# Design review of a nanobody against a DUF86 protein

The target was a DUF86 domain-containing protein from Maricaulaceae.

Target sequence: MSRRSDHDWLADVLAEATLLASAIDTVSIAQFRDDPILQRAVQHKLQTIGEAAGKTSDETLAAIPDVPWPQVRGMRNRIVHGYFGIDPKTIWRTAVEEVPALAKAVRAYLDRNA

Starting nanobody (VHH) sequence: EVQLVESGGGLVQPGGSLRLSCAASGVTFRIIYMGWFRQAPGKGREFVATHSGFEGTTRTNYADSVKGRFTISRDNAGNSVYLQMNSLRAEDTAVYYCLFHELIPGSLFSAYKYWGQGTQVTVSS

Computed backbone of the complex, before any changes:
């Protein structure tokens, strides 16, 4: 029983990001706005991504400087403390536009350090 | 448009000190991340030190190779970052780059990113 490595945590980030992007790939903002269950599911996956990033060492995350890791790590706190103020359009755009960019950067890192 | 100006590089003897500075102008929103990276000849760019401040949390981190010798800091206005480099060694020779992340209002996973053009640090007898 070994502790999980930074590679393992980043693989979790990639897996969650990939599943999230797939789940909402064809979902319009209008559909997303009218689907509070999907909204909550997407928020939970964003939180999971943030938690896995939080378990990854700062040294490893610094090797992926194009990702704003402080914001990614802070996702859980923003969901817990403040999502009543985050509108569905912001959540949807994060999932559709920003999560794929995060996944691409993490995938590139894992490929280089396989 | 944000622009970064790096300064403080130069030639120094082993055991000496340098202080690097990186100042941002044209910043519209909050700078939430500042980092120093370096690239030695024939090597990839590597992490040296980072400072982030976001939602009341402040973190600083250093590469193992520089811990205890280098100190990252920022001014209170938040638009300048410094790297105090003490006890310099030949292996610290590299071009040093600063990186800033500027908050994008309404974004959860994105920031504007700015790289400096680099400043040369050479540690040689």
């Amino acid at each position: 029983m070994s502790r999980r490595s930074d590679h393992d945590w980043l693989a979790d980030v990639l897996a969650e990001a990939t599943l999230l992007a797939s789940a909402i790939d064809t979902v319009s903002i209008a559909q997303f706005r009218d689907d509070p269950i999907l909204q909550r599911a997407v928020q939970h996956k964003l939180q999971t991504i943030g938690e896995a990033a939080g378990k990854t060492s700062d040294e490893t995350l610094a090797a992926i400087p194009d990702v704003p890791w402080p914001q990614v790590r802070g996702m859980r706190n923003r969901i817990v403390h403040g999502y009543f103020g985050i509108d569905p359009k912001t959540i949807w755009r994060t999932a559709v536009e920003e999560v794929p960019a995060l996944a691409k950067a993490v995938r590139a890192y894992l490929d280089r350090n396989a | 448009e944000v622009q970064l100006v790096e300064s403080g590089g130069g030639l120094v003897q082993p055991g000496g000190s340098l202080r690097l500075s990186c100042a941002a102008s044209g910043v519209t929103f909050r700078i939430i991340y500042m980092g120093w990276f370096r690239q030695a000849p024939g090597k990839g760019r590597e992490f040296v030190a980072t400072h982030s401040g976001f939602e009341g949390t402040t973190r600083t981190n250093y590469a193992d190779s520089v811990k205890g010798r280098f100190t990252i800091s920022r001014d209170n206005a938040g638009n300048s970052v410094y790297l105090q480099m003490n006890s310099l060694r030949a292996e610290d020779t590299a071009v040093y780059y600063c990186l800033f992340h500027e908050l994008i209002p309404g974004s959860l996973f994105s920031a504007y990113k700015y790289w400096g053009q680099g400043t040369q640090v050479t540690v040689s007898s």

The site was mostly helical, spanning target D58 to V99 and including a loop at P65 to P68. It mixed nonpolar side chains with acidic and basic ones. Numbering is sequential along each chain rather than by an antibody scheme, and all mutations were in the binder. Every structure and binding effect described here was predicted by computation, not measured.

## 1. Y33->K

In CDR1, Y33 rested against target P70. With lysine there, predicted affinity fell sharply, and the parent sequence was kept. No reliable complex emerged, possibly because a flexible, charged side chain replaced a ring suited to the proline surface.

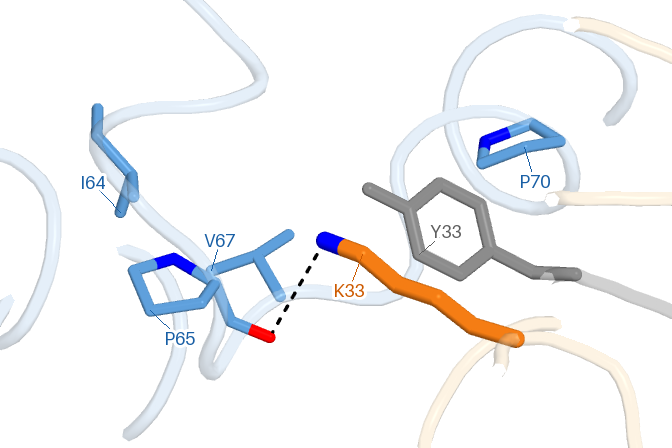
Y33->K is shown with the old side chain in gray, the new one in orange, and target I64, P65, V67 and P70 in blue. Here and below, any dashes link polar atoms that lie close in one sampled model; the text goes by what most predictions agree on, which may be fewer bonds.

## 2. F54->L/S107->V/F109->L

F54 in CDR2 touched target P70, Q71 and R78. In CDR3, S107 hydrogen-bonded to target E98, and F109 filled a largely hydrophobic pocket. Computed binding went down for this variant.

L54 kept only target P70, V107 traded the hydrogen bond for packing, and L109 no longer reached target L46, I49 or L102. Any of these losses could have contributed.

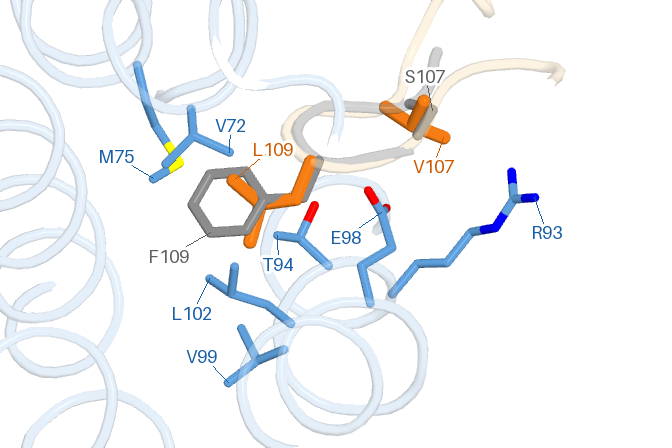
F109->L and S107->V are shown with target V72, M75, T94, E98 and L102.

## 3. F54->Y/E55->R/L108->P

F54 lay against target P70, Q71 and R78, while E55 formed a salt bridge with that arginine. L108 touched target M75, T90 and T94, and its backbone bonded to E98. The combination was computed to be highly unfavorable.

The binder could not be placed with confidence. R55 may have repelled target R78, and proline lacks a backbone hydrogen to donate, but neither effect was isolated.

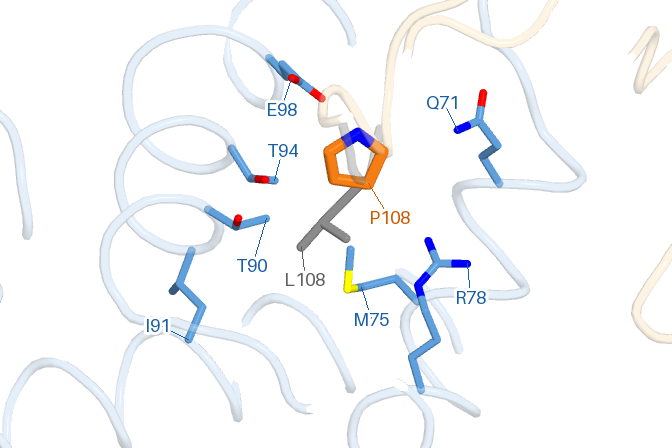
L108->P is shown with target M75, T90, T94 and E98.

## 4. R59->S

R59 in CDR2 formed a salt bridge with target D58, close to the like-charged target R73. Serine sent computed binding far down. S59 still hydrogen-bonded to D58, suggesting that the charge pair was worth more than any relief from repulsion.

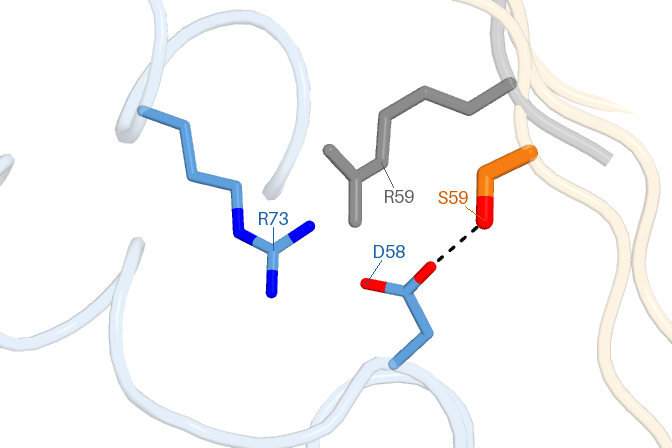
R59->S is shown with target D58 and R73.

## 5. L108->Q

L108 sat against target M75, T90 and T94, with a backbone bond to E98. Predicted affinity rose with glutamine, and this variant became the parent sequence.

Q108 preserved those contacts and added side-chain and backbone hydrogen bonds to target R78. These plausibly outweighed the loss of the bond between binder S107 and target E98.

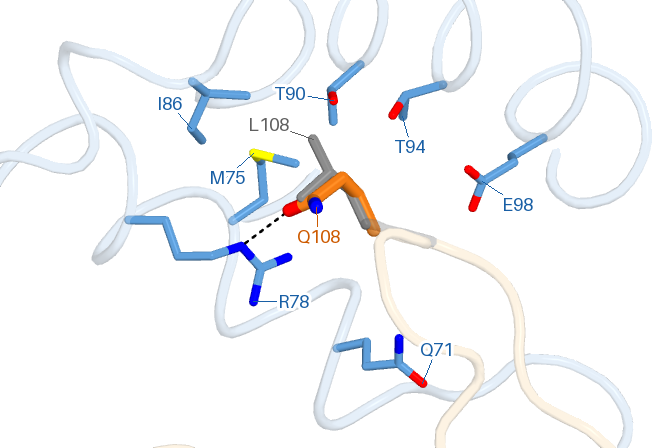
L108->Q is shown with target M75, R78, T90, T94 and E98.

## 6. S107->R

In the new parent sequence, S107 made a backbone hydrogen bond to target Q71. Arginine was computed to be favorable and was carried forward.

R107 kept that bond, lay along target E98 and formed a salt bridge with E97. A long, positive side chain probably suited this pair of acidic residues.

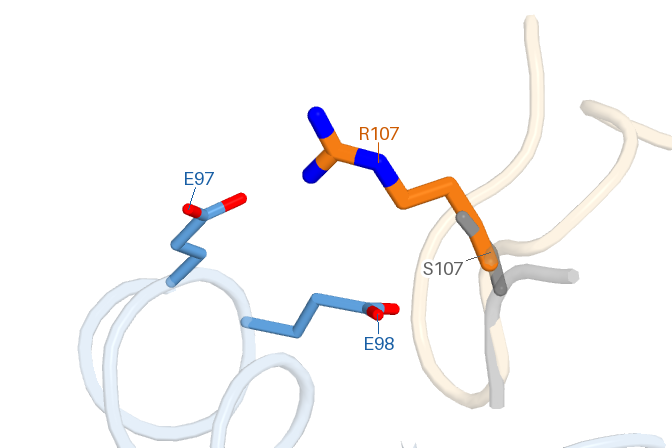
S107->R is shown with target E97 and E98.

## 7. G53->D/Q108->L/F109->L

G53 in CDR2 had no consistent target contact. Q108 touched target M75, T90 and T94 and bonded to R78 and E98, while F109 reached deep into the pocket. Computed binding went up, and all three mutations entered the parent sequence.

D53 also lacked a consistent partner. The restored L108 gave up the bond to target R78 but gained contact with F84 and a backbone bond to Q71. L109 covered less of the pocket, retaining target V72, M75, T94 and E98. The contacts did not clearly explain the gain, and no single mutation could be credited.

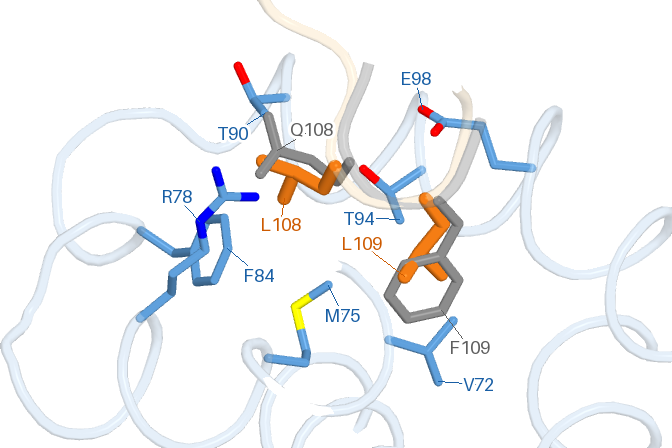
F109->L and Q108->L are shown with target V72, M75, R78, F84 and E98.

## 8. T50->Y

T50 in CDR2 only grazed target A62. Tyrosine left predicted affinity about level and was not adopted. Y50 packed against target D58 and hydrogen-bonded to it. Meanwhile, binder L108 gained contact with target R78 but lost its backbone bonds to Q71 and E98, so the changes may have cancelled.

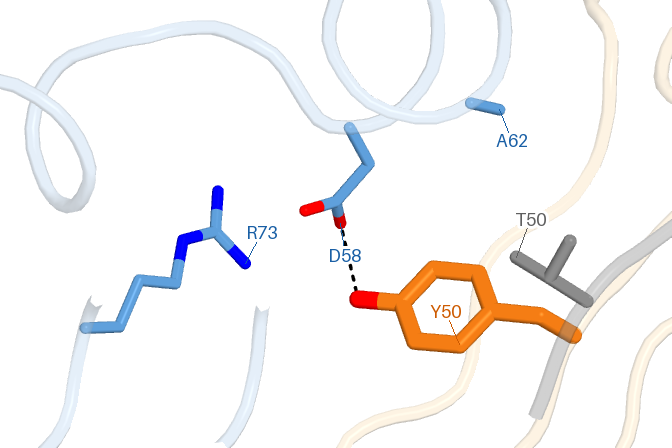
T50->Y is shown with target D58, A62 and R73.

## 9. G106->D

G106 in CDR3 made marginal contact with target T90. Computed binding hardly moved with aspartate, and the parent sequence stood. D106 only brushed target T90 and R93, apparently too loosely for a useful charge pair.

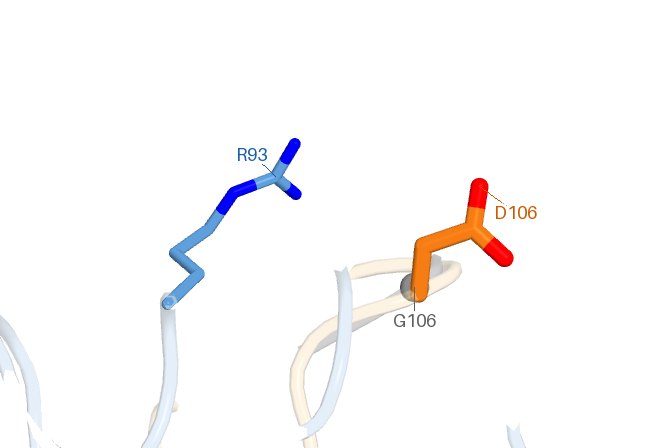
G106->D is shown with target R93.

## 10. S110->W

S110 in CDR3 sat against target E98, bonding to it through both side chain and backbone, and its backbone also bonded to Q71. Predicted affinity fell with tryptophan. W110 kept the Q71 bond and still touched E98, but both hydrogen bonds to that glutamate disappeared, which was the likely cost.

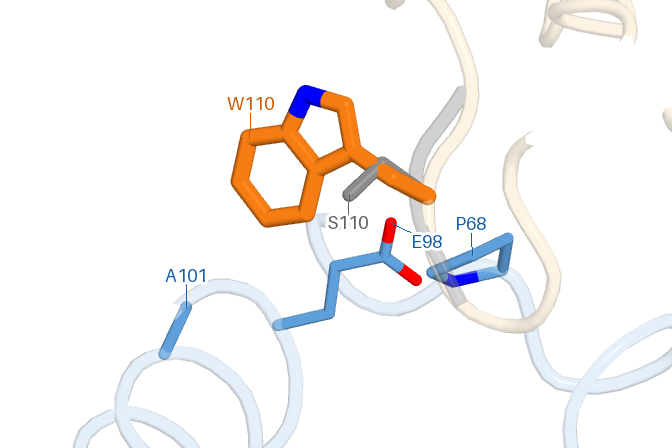
S110->W is shown with target P68, E98 and A101.

## 11. F54->L/E55->N/G106->Q

F54 covered target P70, Q71 and R78, E55 paired with R78, and binder G106 skimmed target T90. Together, the mutations were computed to be unfavorable.

L54 lost contact with R78, N55 scarcely reached it, and Q106 stayed peripheral. Binder L108 also lost its backbone bond to Q71. Reduced contact with target R78 was a plausible cause, though the mutations were not separated.

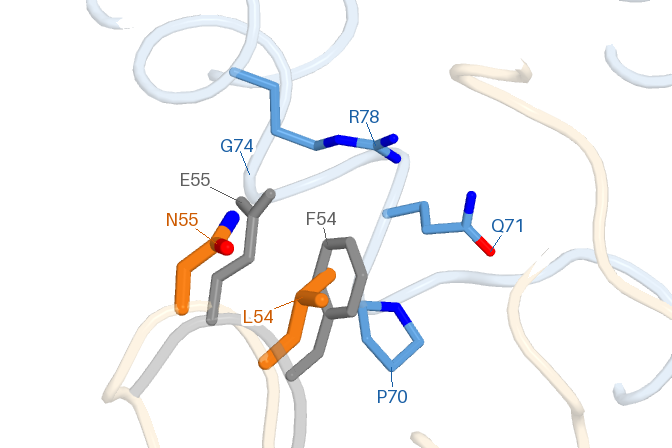
F54->L and E55->N are shown with target P70, Q71, G74 and R78.

## 12. I32->F

I32 in CDR1 touched target Q71. Phenylalanine was computed to be roughly neutral and was not retained. F32 extended onto target P68 and P70, and binder L108 gained a backbone bond to target R78. Binder R107 and L108 both lost backbone bonds to Q71, perhaps offsetting those additions.

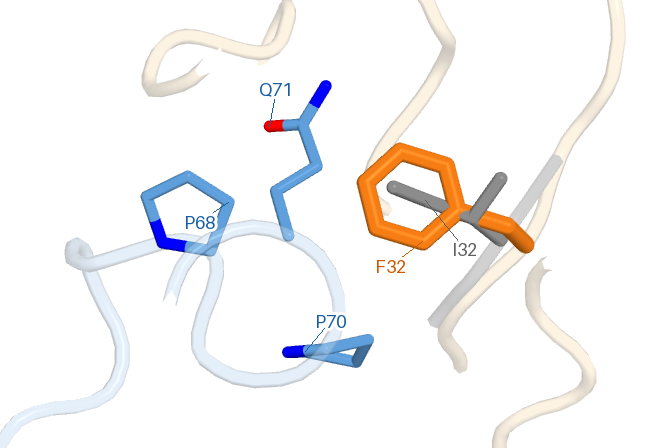
I32->F is shown with target P68, P70 and Q71.

## 13. Y33->W

Y33 still lay against target P70. With tryptophan, predicted affinity was essentially unchanged, so tyrosine stayed. W33 made the same contact, suggesting that either aromatic ring served.

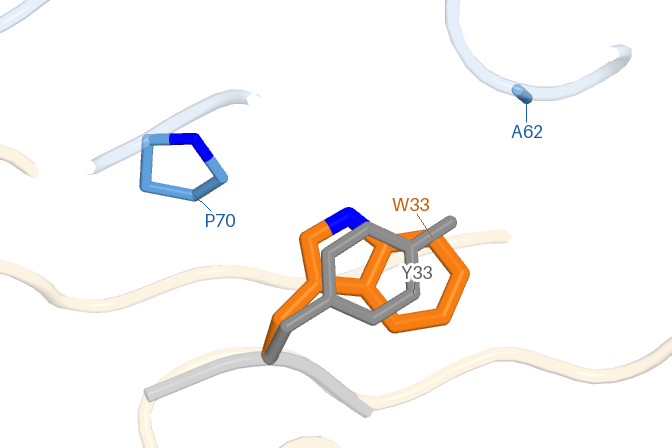
Y33->W is shown with target A62 and P70.

## 14. L99->A

L99, at the base of CDR3, contacted P65 in the target loop. Computed binding went down steeply with alanine, and no dependable binding geometry was found. Binder F37 and W115 also met P65 in the parent sequence, so shortening the leucine may have opened a gap in this hydrophobic cluster.

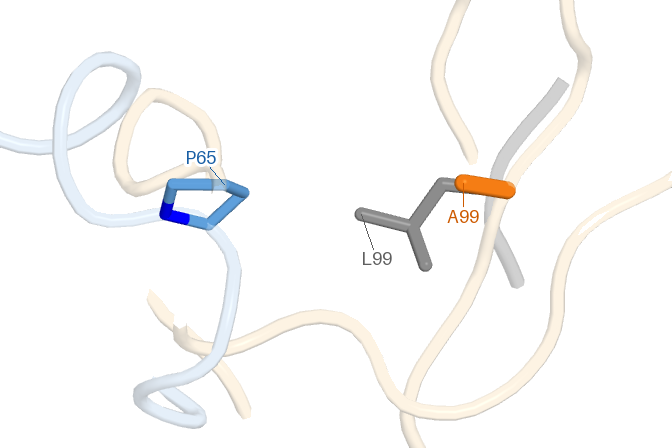
L99->A is shown near target P65, with the variant laid onto the pose of the parent sequence.

## 15. F54->S

The F54 ring spanned target P70, Q71 and R78. Predicted affinity fell when serine replaced it. S54 touched P70 and hydrogen-bonded to its backbone, but lost the other two residues. Several CDR3 contacts shifted as well. The new bond probably could not replace the ring's broad coverage.

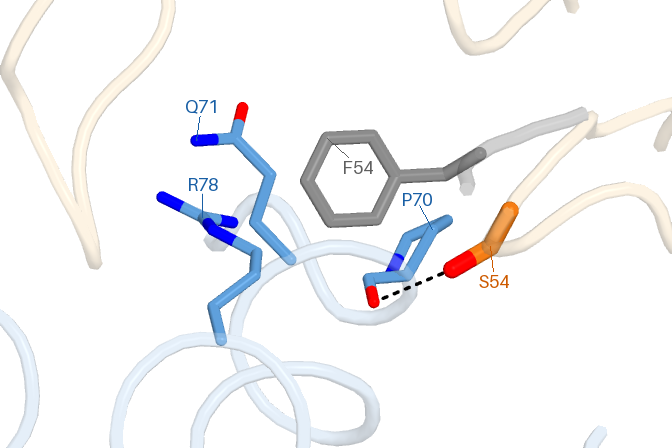
F54->S is shown with target P70, Q71 and R78.

## 16. E55->Y

E55 formed a salt bridge with target R78. Tyrosine was computed to be unfavorable. Y55 leaned on the arginine without complementing its charge, and binder S110 lost packing against target E98. The charge pair appeared to matter more than contact alone.

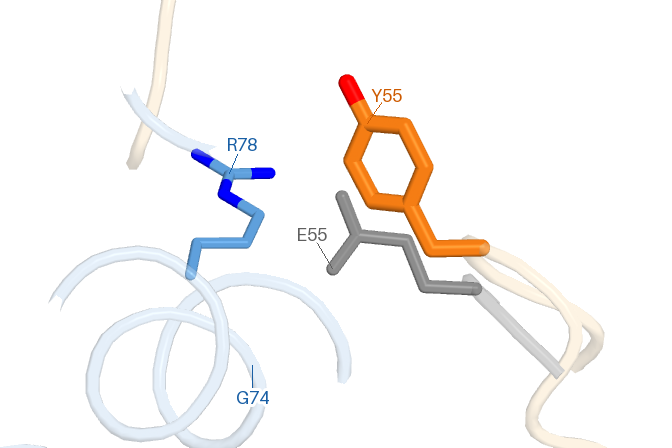
E55->Y is shown with target G74 and R78.

## 17. S52->T/F54->I/R59->F

In CDR2, S52 touched target P70, F54 met target P70, Q71 and R78, and R59 paired with target D58. Predicted affinity fell a long way. The modelled complex was too uncertain for contacts to be read. Removing the D58 salt bridge was a plausible factor, given R59->S, but the two beta-branched replacements may also have contributed.

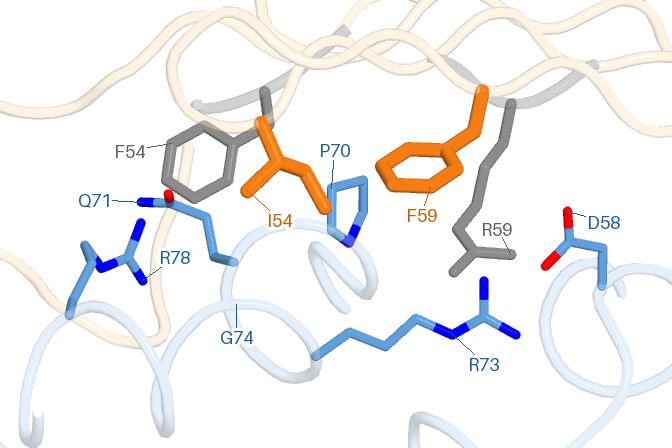
F54->I and R59->F are shown with target D58, P70, Q71, R73 and R78.

## 18. Y33->D

The Y33 ring contacted target P70. With aspartate, computed binding went down. D33 still touched P70, and among other shifts, binder F37 moved from target P65 to A62. Alongside the lysine and tryptophan variants, this suggested a preference for an aromatic surface over either charge.

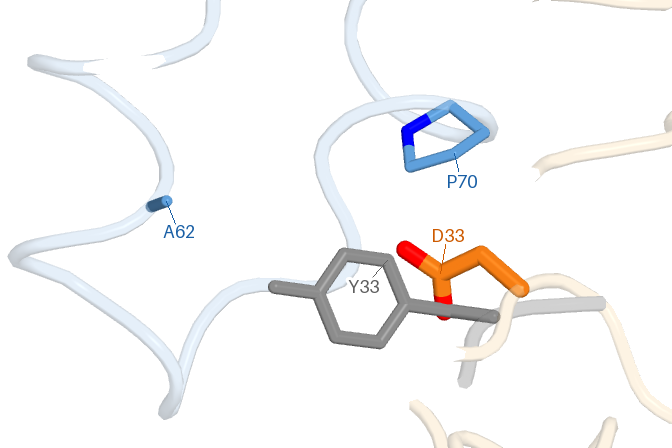
Y33->D is shown with target A62 and P70.

## The resulting design and what the predictions favored

Variant 7 was the best overall, with predicted affinity far above that of the start and a confidently modelled interface. It carried G53->D/S107->R/F109->L, position 108 having returned to leucine.

Final sequence: EVQLVESGGGLVQPGGSLRLSCAASGVTFRIIYMGWFRQAPGKGREFVATHSDFEGTTRTNYADSVKGRFTISRDNAGNSVYLQMNSLRAEDTAVYYCLFHELIPGRLLSAYKYWGQGTQVTVSS

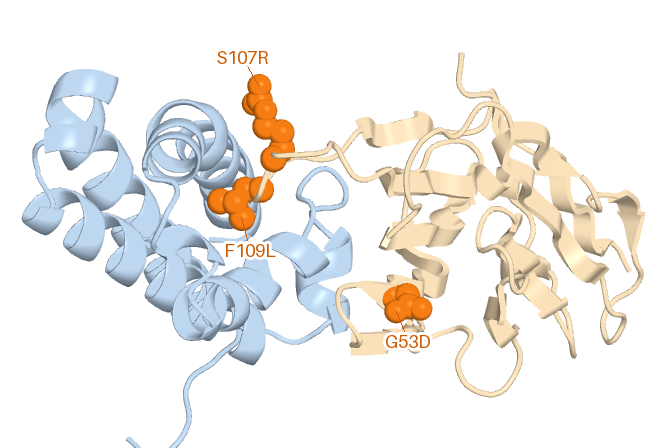
The whole final complex is shown with the target in pale blue, the binder in pale orange, and side chains that differ from the start as orange spheres.

The predictions favored complementary charges at three places: binder R59 against target D58, binder E55 against target R78, and binder R107 against target E97. They also favored nonpolar cover for two target prolines, with leucine at binder position 99 against P65 and aromatic rings at 33 and 54 around P70.

In CDR3, a small hydrogen-bonding residue at 110 suited target E98. Leucines at 108 and 109 covered the patch around target M75 and T94, although glutamine also served at 108, and leucine was never compared with phenylalanine at 109 in isolation.

The models argued against removing the salt bridges, shrinking binder residue 54 or 99, placing a charge at 33, or putting a bulky ring at 110. Larger rings at 32 and 50 added local contacts but coincided with lost CDR3 backbone bonds, and brought no computed gain.